# Side-chain swaps in a nanobody designed against a Mammaliicoccus glyoxalase

The target is a glyoxalase from Mammaliicoccus, possibly a single domain of the protein, and the binder is a nanobody.

Target sequence: MYQLKNWDHVQLSAPKGSEDKARYFYCNQLGFKEVEKPESLRGNGGVWFNINQIDLHIGIEEEFEPLKKAHPAINVENLDDLKEHLTNEKIEFKADNRFPDANRIHLLDPFGNRLEFIEKQ

Starting nanobody sequence: EVQLVESGGGLVQTGDSLRLSCAASGSIPRLHIDAWFRQAPGKQRELVARVFILGVLQYADFAKVRFTISRDTAKQTVYLQMSSLRPEDTAVYYCAVFTIAGDYWGQGTQVTVSS

This is the structural model for those sequences.
């Protein structure tokens, strides 16, 4: 008998040569930590990040095309503080308060990947 | 409201160069992606070149050697320098700006390359 449990990680893609731009955005601006890739995978390019229980992989894709709708969503505590931080970092976002039980924002990473941050009421 | 206006198209001969310009009016989010696409008659619109938010460049295979995308942030203008033009480059060229607030497209500029 198998059991599905929880997400292990989310992978997003970026064009060739994006690793330092990903580090700047995810580490310097959003506070993720870079984690070491397994030795067997280091030759593939890309970079792995962690913050709390969230593991995010940025993979290199030579003919990368950002998706318009597909995106991960991250639960956040104190979304207003995140909005203030994003404003201080000059990262534009779009707020959406149409859900009765949640507030959320969307933004783009440097490669056009959509990210959602959501706070349940 | 953002509006994009392309210019610089026209009729040229094989081997010529052209520089296309795309000027944006209105307020564009600081973090945006600039791109050039083209559409030949009877074909689907295809990417030519793209500048991502932090300046990573992407080119279609046909454009890698002959075309250069560039951005002038002070003028809110994106350029496409096209060299060694071929009849196969004949198309309407569109500029686009992609932001969290929305996607914006120009009306296009015709480039026609004769033999």
């Amino acid at each position: 008998m198998y059991q599905l449990k929880n997400w292990d990680h989310v992978q997003l893609s970026a064009p060739k040569g994006s690793e330092d731009k990903a580090r700047y955005f995810y580490c310097n601006q959003l506070g993720f930590k870079e984690v070491e890739k397994p030795e067997s995978l280091r030759g593939n390019g890309g970079v792995w990040f962690n913050i709390n229980q969230i593991d995010l992989h940025i993979g290199i894709e030579e003919e990368f095309e950002p998706l318009k709708k597909a995106h991960p969503a991250i639960n956040v505590e104190n979304l207003d503080d995140l909005k203030e931080h994003l404003t201080n970092e000059k990262i534009e976002f779009k707020a959406d308060n149409r859900f009765p039980d949640a507030n959320r924002i969307h933004l783009l990473d440097p490669f056009g990947n959509r990210l959602e941050f959501i706070e349940k009421q | 409201e953002v509006q994009l206006v392309e210019s610089g198209g026209g009729l040229v001969q094989t081997g010529d160069s052209l520089r296309l310009s795309c000027a944006a009016s209105g307020s564009i989010p600081r973090l945006h992606i600039d791109a050039w696409f083209r559409q030949a008659p009877g074909k689907q619109r295809e990417l030519v070149a793209r500048v991502f938010i932090l300046g990573v460049l992407q080119y279609a295979d046909f454009a890698k050697v002959r075309f250069t995308i560039s951005r002038d942030t002070a003028k809110q203008t994106v350029y496409l320098q096209m060299s060694s033009l071929r009849p196969e480059d004949t198309a309407v060229y569109y500029c686009a700006v992609f932001t969290i607030a929305g996607d914006y497209w120009g009306q296009g500029t015709q480039v026609t390359v004769s033999s």

Residues are numbered sequentially along each chain, not by an antibody scheme. The target site combines hydrophobic residues (Pro15, Phe64, Leu108, Pro110, Phe111) with charged ones (Lys21, Glu65, Lys68, Glu92, Lys94, Arg114), mostly on loops and strands. The nanobody addresses it through its three binding loops, CDR1 to CDR3.

All structures and binding outcomes here are computational estimates, and none has been measured. Each trial modifies the best design so far, called the reference, and is compared with it.

## 1. Ile53Leu and Asp103Tyr

In silico, the affinity of the Ile53Leu, Asp103Tyr variant improves over the starting design. In CDR2, Leu53 keeps isoleucine's packing and backbone hydrogen bond with target Pro110. In CDR3, position 103 trades a salt bridge with target Lys68 for packing and a hydrogen bond with Glu65, while binder Phe98 gains contact with Pro66 and Lys68. The larger change in contacts suggests that the tyrosine is responsible. Both swaps enter the reference.

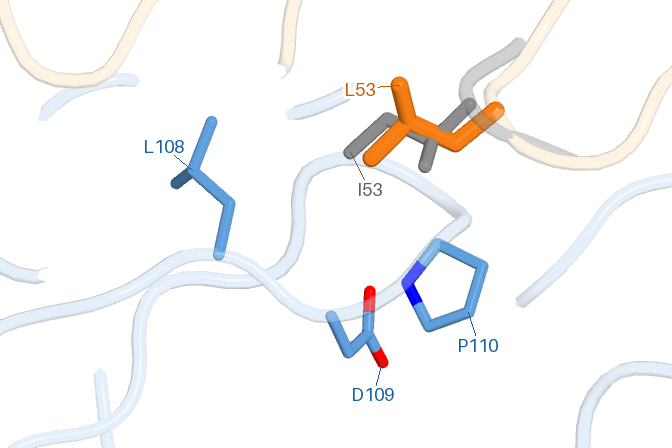
Ile53Leu near target Leu108, Asp109 and Pro110, with the old side chain gray, the new one orange and target residues blue. Only one of the repeated predictions is pictured each time, with dashes for its possible hydrogen bonds; the discussion ignores those that don't recur across predictions.

## 2. Gln58Glu and Phe98Tyr

With Gln58Glu and Phe98Tyr in place, the binder is predicted to bind far worse, and no reliable complex emerges. In the reference, Gln58 of CDR2 hydrogen-bonds to the target's Phe64 backbone, and Phe98 rests against Pro66, Lys68, Leu108 and Gly112. Glutamate cannot donate that bond and brings negative charge toward an acidic loop, while tyrosine adds a hydroxyl to a largely nonpolar contact. Either could be responsible.

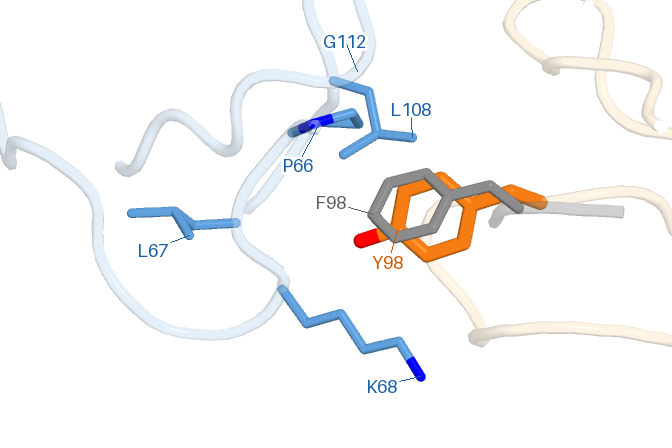
Phe98Tyr among target Pro66, Lys68, Leu108 and Gly112.

## 3. Tyr103Asp

The Tyr103Asp variant's predicted affinity sinks far below the reference. The model cannot place this binder with confidence. Aspartate removes the ring and hydroxyl that engage target Glu65, and may repel that residue. Since Leu53 remains, this reversal supports tyrosine as the useful swap in trial 1.

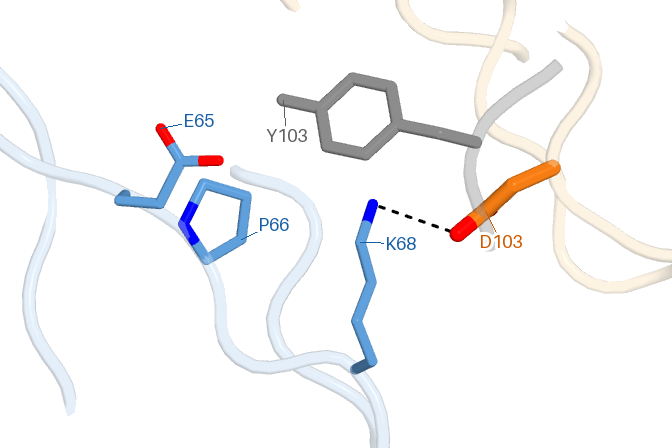
Tyr103Asp near target Glu65, Pro66 and Lys68.

## 4. Arg50Lys and Gly102Asp

In silico, affinity with Arg50Lys and Gly102Asp declines sharply, leaving no dependable pose. Arg50 of CDR2 normally hydrogen-bonds to the target's Phe64 backbone and pairs with Glu65. Lysine keeps the charge but lacks arginine's broad hydrogen-bonding group. Gly102 only grazes target Lys68, yet replacing it may restrict the shape of CDR3, so the cause is unresolved.

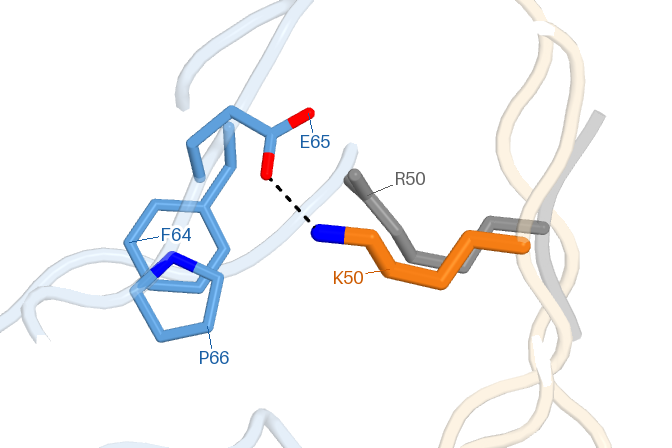
Arg50Lys near target Phe64, Glu65 and Pro66.

## 5. Arg50Tyr

With Arg50Tyr alone, the binder is expected to bind much more weakly. The ring lies against target Glu65 and Pro66, but the salt bridge and the hydrogen bond to Phe64 disappear. Binder Phe98 also loses Pro66, Lys68 and Gly112. Packing appears to be a poor substitute for arginine's polar contacts with this loop.

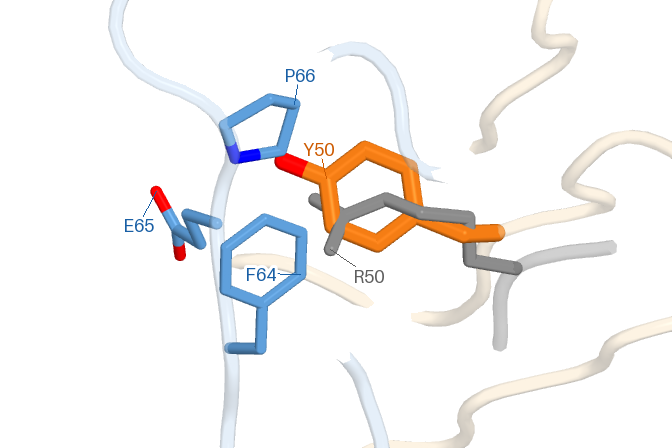
Arg50Tyr beside target Phe64, Glu65 and Pro66.

## 6. Thr99Leu and Ile100Tyr

The Thr99Leu, Ile100Tyr variant's computed affinity falls well below the reference. Position 99 of CDR3 only brushes target Leu108 before and after. Tyr100 keeps isoleucine's contacts with His106, Leu107 and Leu108 and its backbone bond to Arg114, but packs against Lys94 instead of Arg114. Binder Leu31 loses its Ile91 contact and its backbone bond to Glu92, so the larger side chains may displace CDR1.

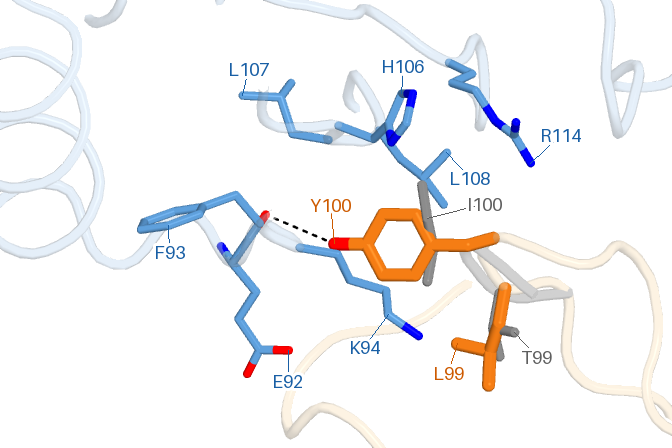
Thr99Leu and Ile100Tyr with target Lys94, His106, Leu108 and Arg114.

## 7. Phe98Tyr and Thr99Ala

In silico, the Phe98Tyr, Thr99Ala variant's affinity drops steeply. Tyr98 retains target Pro66, Leu108 and Gly112 but loses Lys68, and binder Ile100 stops packing against Arg114. Ala99, like threonine, scarcely reaches Leu108. These modest changes do not fully explain the drop. Both variants containing Tyr98 fare poorly, although neither isolates it.

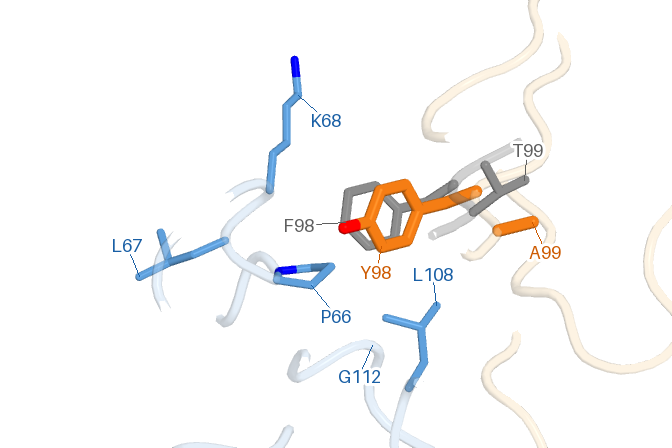
Phe98Tyr and Thr99Ala near target Pro66, Lys68, Leu108 and Gly112.

## 8. Arg50His and Tyr103Gln

With Arg50His and Tyr103Gln in place, predicted binding is far worse, and the binder's position becomes uncertain. Both original residues engage target Glu65. Histidine is shorter than arginine and mostly uncharged, and glutamine lacks tyrosine's ring, so the pair plausibly weakens the hold on that loop from both sides.

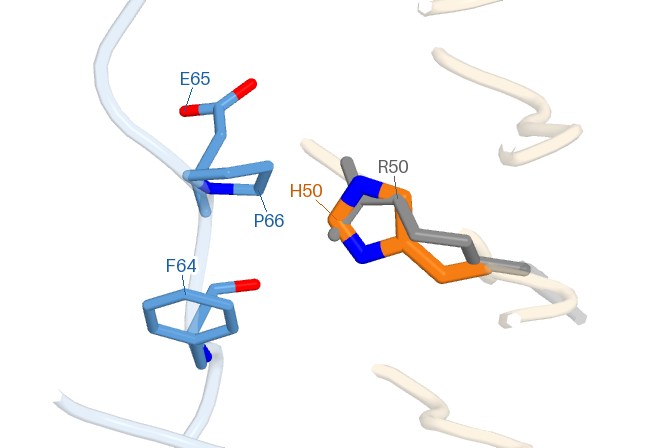
Arg50His near target Phe64, Glu65 and Pro66.

## 9. Ile100Val

The Ile100Val variant's modelled affinity sinks far below the reference. Valine keeps target His106 and Leu107 and gains Lys94, but loses Leu108 and all contact with Arg114, including the backbone hydrogen bond. Binder Tyr103 also loses its hydrogen bond to Glu65. Removing a single carbon seems enough to change how CDR3 sits on the target's strands.

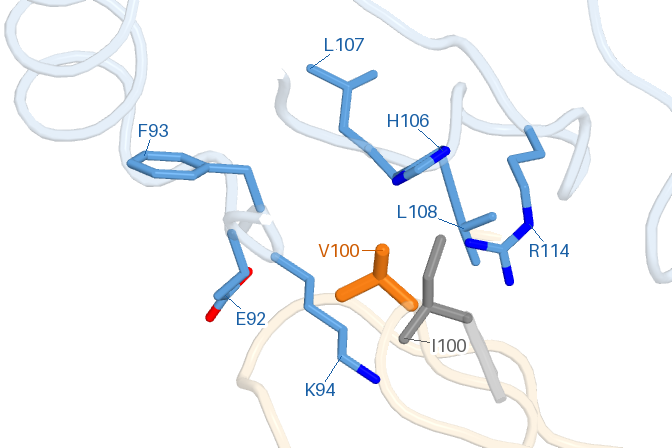
Ile100Val among target Lys94, His106, Leu107, Leu108 and Arg114.

## 10. Ile33Tyr

In silico, the Ile33Tyr variant's affinity declines severely, and no credible arrangement of the complex is found. Ile33 of CDR1 lies against target Phe111 in the reference. A long, rigid aromatic side chain may not fit the space that the compact isoleucine occupies.

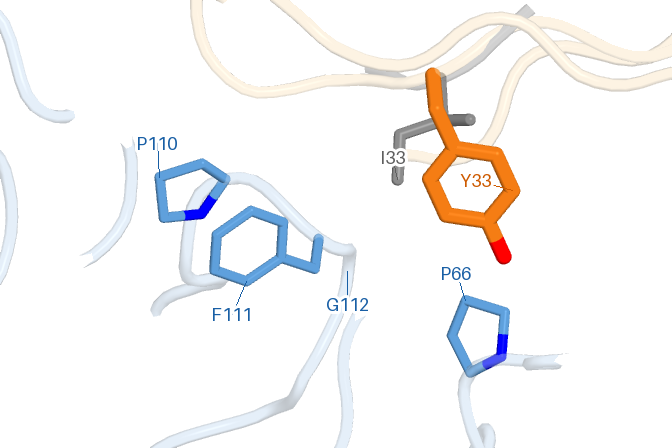
Ile33Tyr near target Pro66, Pro110, Phe111 and Gly112.

## 11. Leu54Trp and Phe98Arg

With Leu54Trp and Phe98Arg in place, the binder is predicted to bind far worse. In CDR2, Trp54 still packs against target Lys21 and Pro110 but loses the backbone bond to Lys21. Arg98 keeps Leu108 and hydrogen-bonds to the backbones of Leu67 and Gly112, while giving up packing on Pro66, Lys68 and Gly112. Binder Ile100 detaches from Arg114. The new bonds apparently cannot offset these losses.

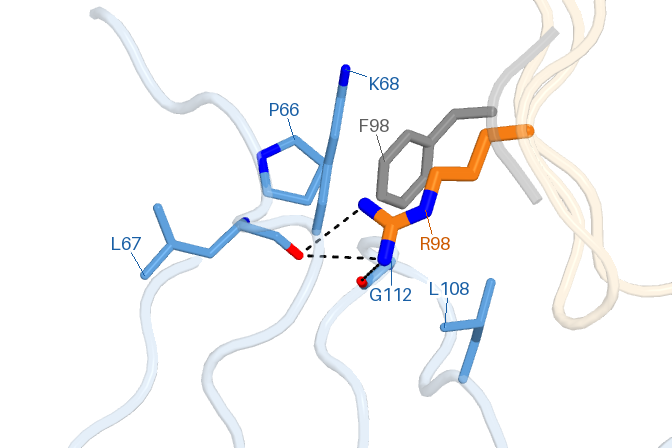
Phe98Arg among target Pro66, Leu67, Lys68, Leu108 and Gly112.

## 12. Gln58Tyr

The Gln58Tyr variant's expected affinity falls far below the reference, with no trustworthy pose. The swap removes the amide that hydrogen-bonds to the target's Phe64 backbone. Tyrosine can also donate a hydrogen bond, but its length and rigidity probably put the hydroxyl out of position.

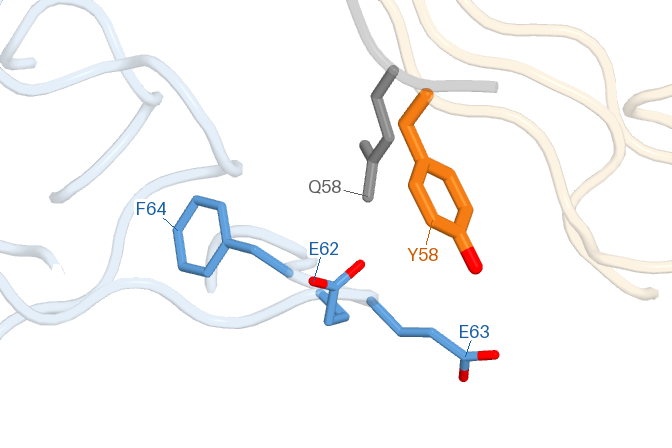
Gln58Tyr near target Glu62, Glu63 and Phe64.

## 13. Phe52Met and Val56Leu

In silico, affinity with Phe52Met and Val56Leu declines greatly, and the binding mode is left undefined. In the reference CDR2, Phe52 meets target Pro15, Phe64 and Phe111, while Val56 meets Pro15 and Lys21. Both replacements remain hydrophobic, which suggests that shape matters here, though their effects cannot be separated.

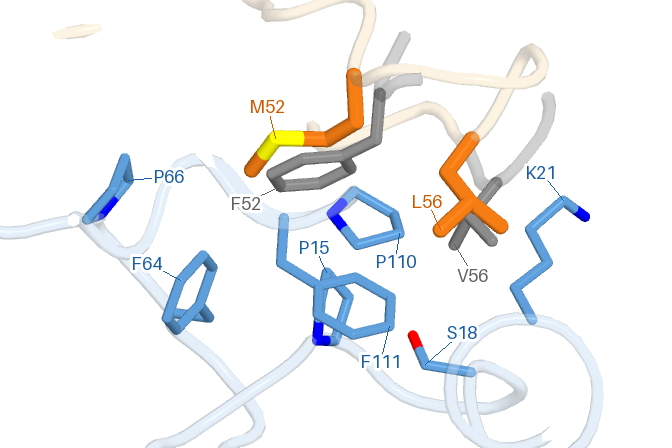
Phe52Met and Val56Leu with target Pro15, Lys21, Phe64 and Phe111.

## 14. Pro29Tyr and Leu31Ile

With Pro29Tyr and Leu31Ile in place, the binder is expected to bind about as well as before. Position 29 of CDR1 stays at the margin, hardly touching target Glu92. Ile31 preserves leucine's contacts with Ile91 and Glu92 and adds Leu108, while binder Arg50 loses its salt bridge with Glu65. The changes may offset each other, and neither swap is kept.

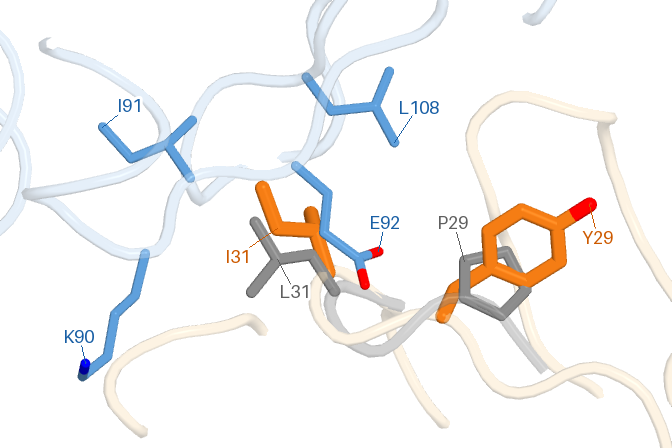
Pro29Tyr and Leu31Ile near target Ile91, Glu92 and Leu108.

## 15. Leu31Gln

The Leu31Gln variant's predicted affinity rises above the reference. Glutamine still packs against target Glu92, gives up the Ile91 contact and the backbone bond to Glu92, and forms a hydrogen bond to the Leu108 backbone. A flexible amide may suit this partly polar edge better than leucine or isoleucine. Gln31 joins the reference.

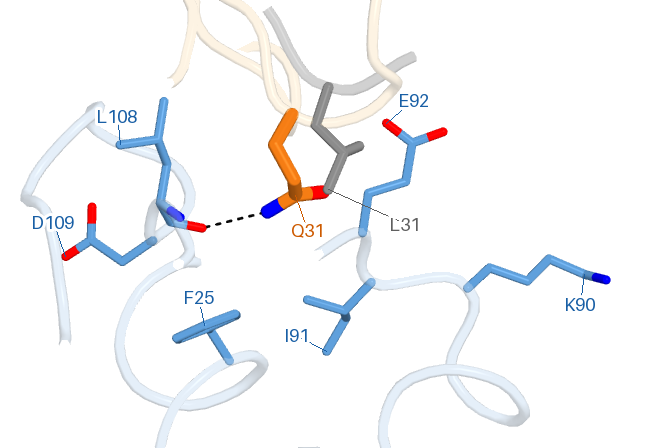
Leu31Gln near target Ile91, Glu92 and Leu108.

## 16. Leu54Gly and Thr99Met

In silico, the Leu54Gly, Thr99Met variant's affinity declines. Gly54 makes a backbone hydrogen bond to target Lys21 but has no side chain to cover Lys21 and Pro110. The neighbouring binder Leu53 loses its backbone bond to Pro110, whereas Met99 remains peripheral to Leu108. A looser CDR2 is the likelier explanation, though methionine may contribute.

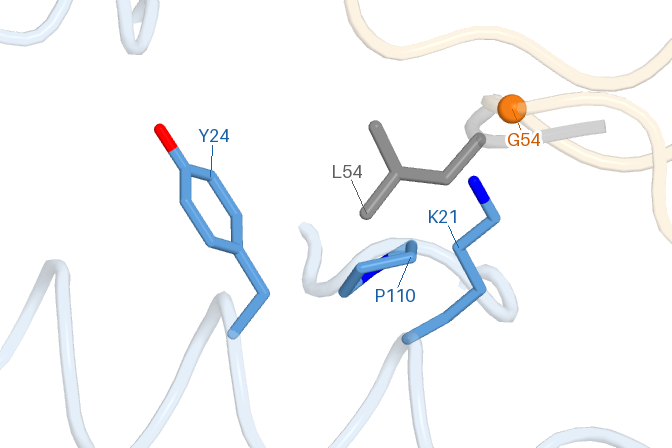
Leu54Gly near target Lys21, Tyr24 and Pro110.

## 17. Leu53Ile and Ala101Phe

With Leu53Ile and Ala101Phe in place, the binder is predicted to bind better. The restored Ile53 keeps the packing and backbone bond with target Pro110 and adds Leu108. In CDR3, Ala101 only skims Lys68, whereas Phe101 packs against Lys94, plausibly along its nonpolar stem. Either added contact could account for the gain, and both swaps are carried forward.

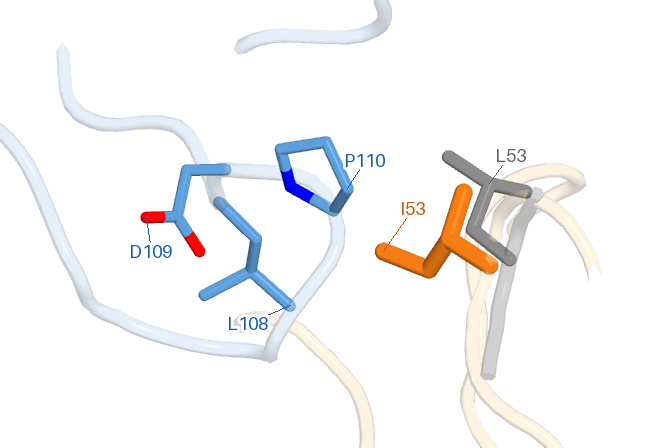
Leu53Ile near target Leu108, Asp109 and Pro110.

## 18. Ile33Gln and Arg50Ile

The Ile33Gln, Arg50Ile variant's computed affinity sinks far below the reference. Gln33 replaces light contacts with a hydrogen bond to the target's Gly112 backbone. Ile50, however, loses arginine's bond to Phe64 and finds no stable partner, and binder Phe98 leaves Pro66 and Lys68. The resemblance to trial 5 points to the missing arginine, without clearing Gln33.

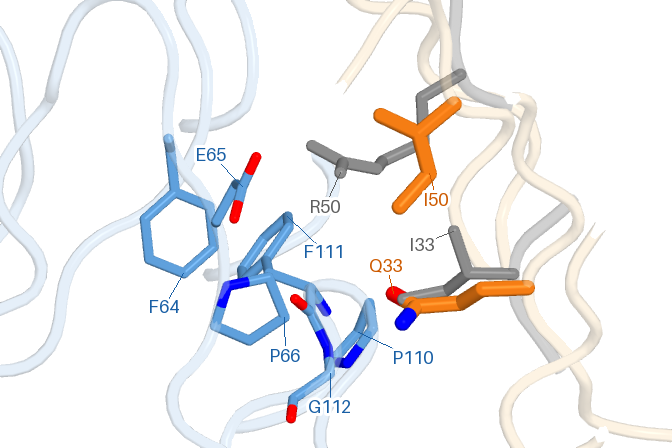
Ile33Gln and Arg50Ile with target Phe64, Pro66, Phe111 and Gly112.

## The resulting design

The best design comes from trial 17 and differs from the start by Leu31Gln, Ala101Phe and Asp103Tyr. It has a confidently modelled interface and is predicted to bind far better than the starting nanobody.

Final sequence: EVQLVESGGGLVQTGDSLRLSCAASGSIPRQHIDAWFRQAPGKQRELVARVFILGVLQYADFAKVRFTISRDTAKQTVYLQMSSLRPEDTAVYYCAVFTIFGYYWGQGTQVTVSS

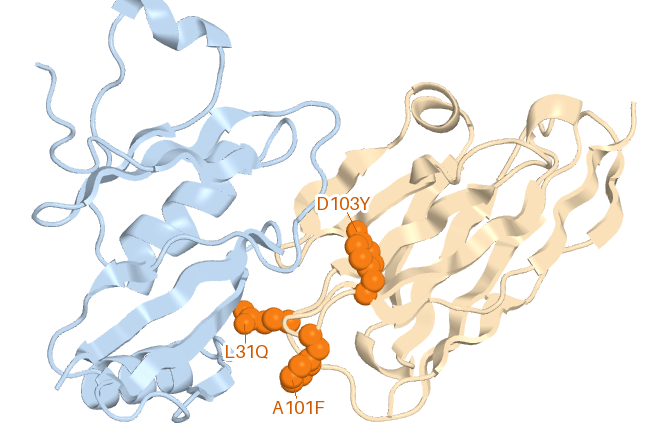
The final complex, with the target pale blue, the binder pale orange and side chains that differ from the start as orange spheres.

## What the target wants from a binder

The predictions favor a closely fitted hydrophobic centre. Binder Phe52 covers target Pro15, Phe64 and Phe111, while Ile53 and Leu54 cover Pro110. Phe98 spans Pro66, Lys68, Leu108 and Gly112, and Ile100 lies across His106 to Leu108 and Arg114. Phe101 extends the packing to Lys94, although its benefit is not isolated.

Around this centre, they favor hydrogen-bond donors, notably binder Arg50 and Gln58 for the target's Phe64 backbone. Glutamine is preferred at position 31 and tyrosine at 103. The reasons for these two are less certain, because the final model shows Gln31 bonding through its backbone to Glu92 and no steady target contact for Tyr103.

The predictions argue against replacing Arg50, shortening Ile100, placing tyrosine at 33 or 58, and returning aspartate to 103. Polar replacements for Phe98 and removal of the Leu54 side chain also look unfavorable, though they appear only in paired swaps.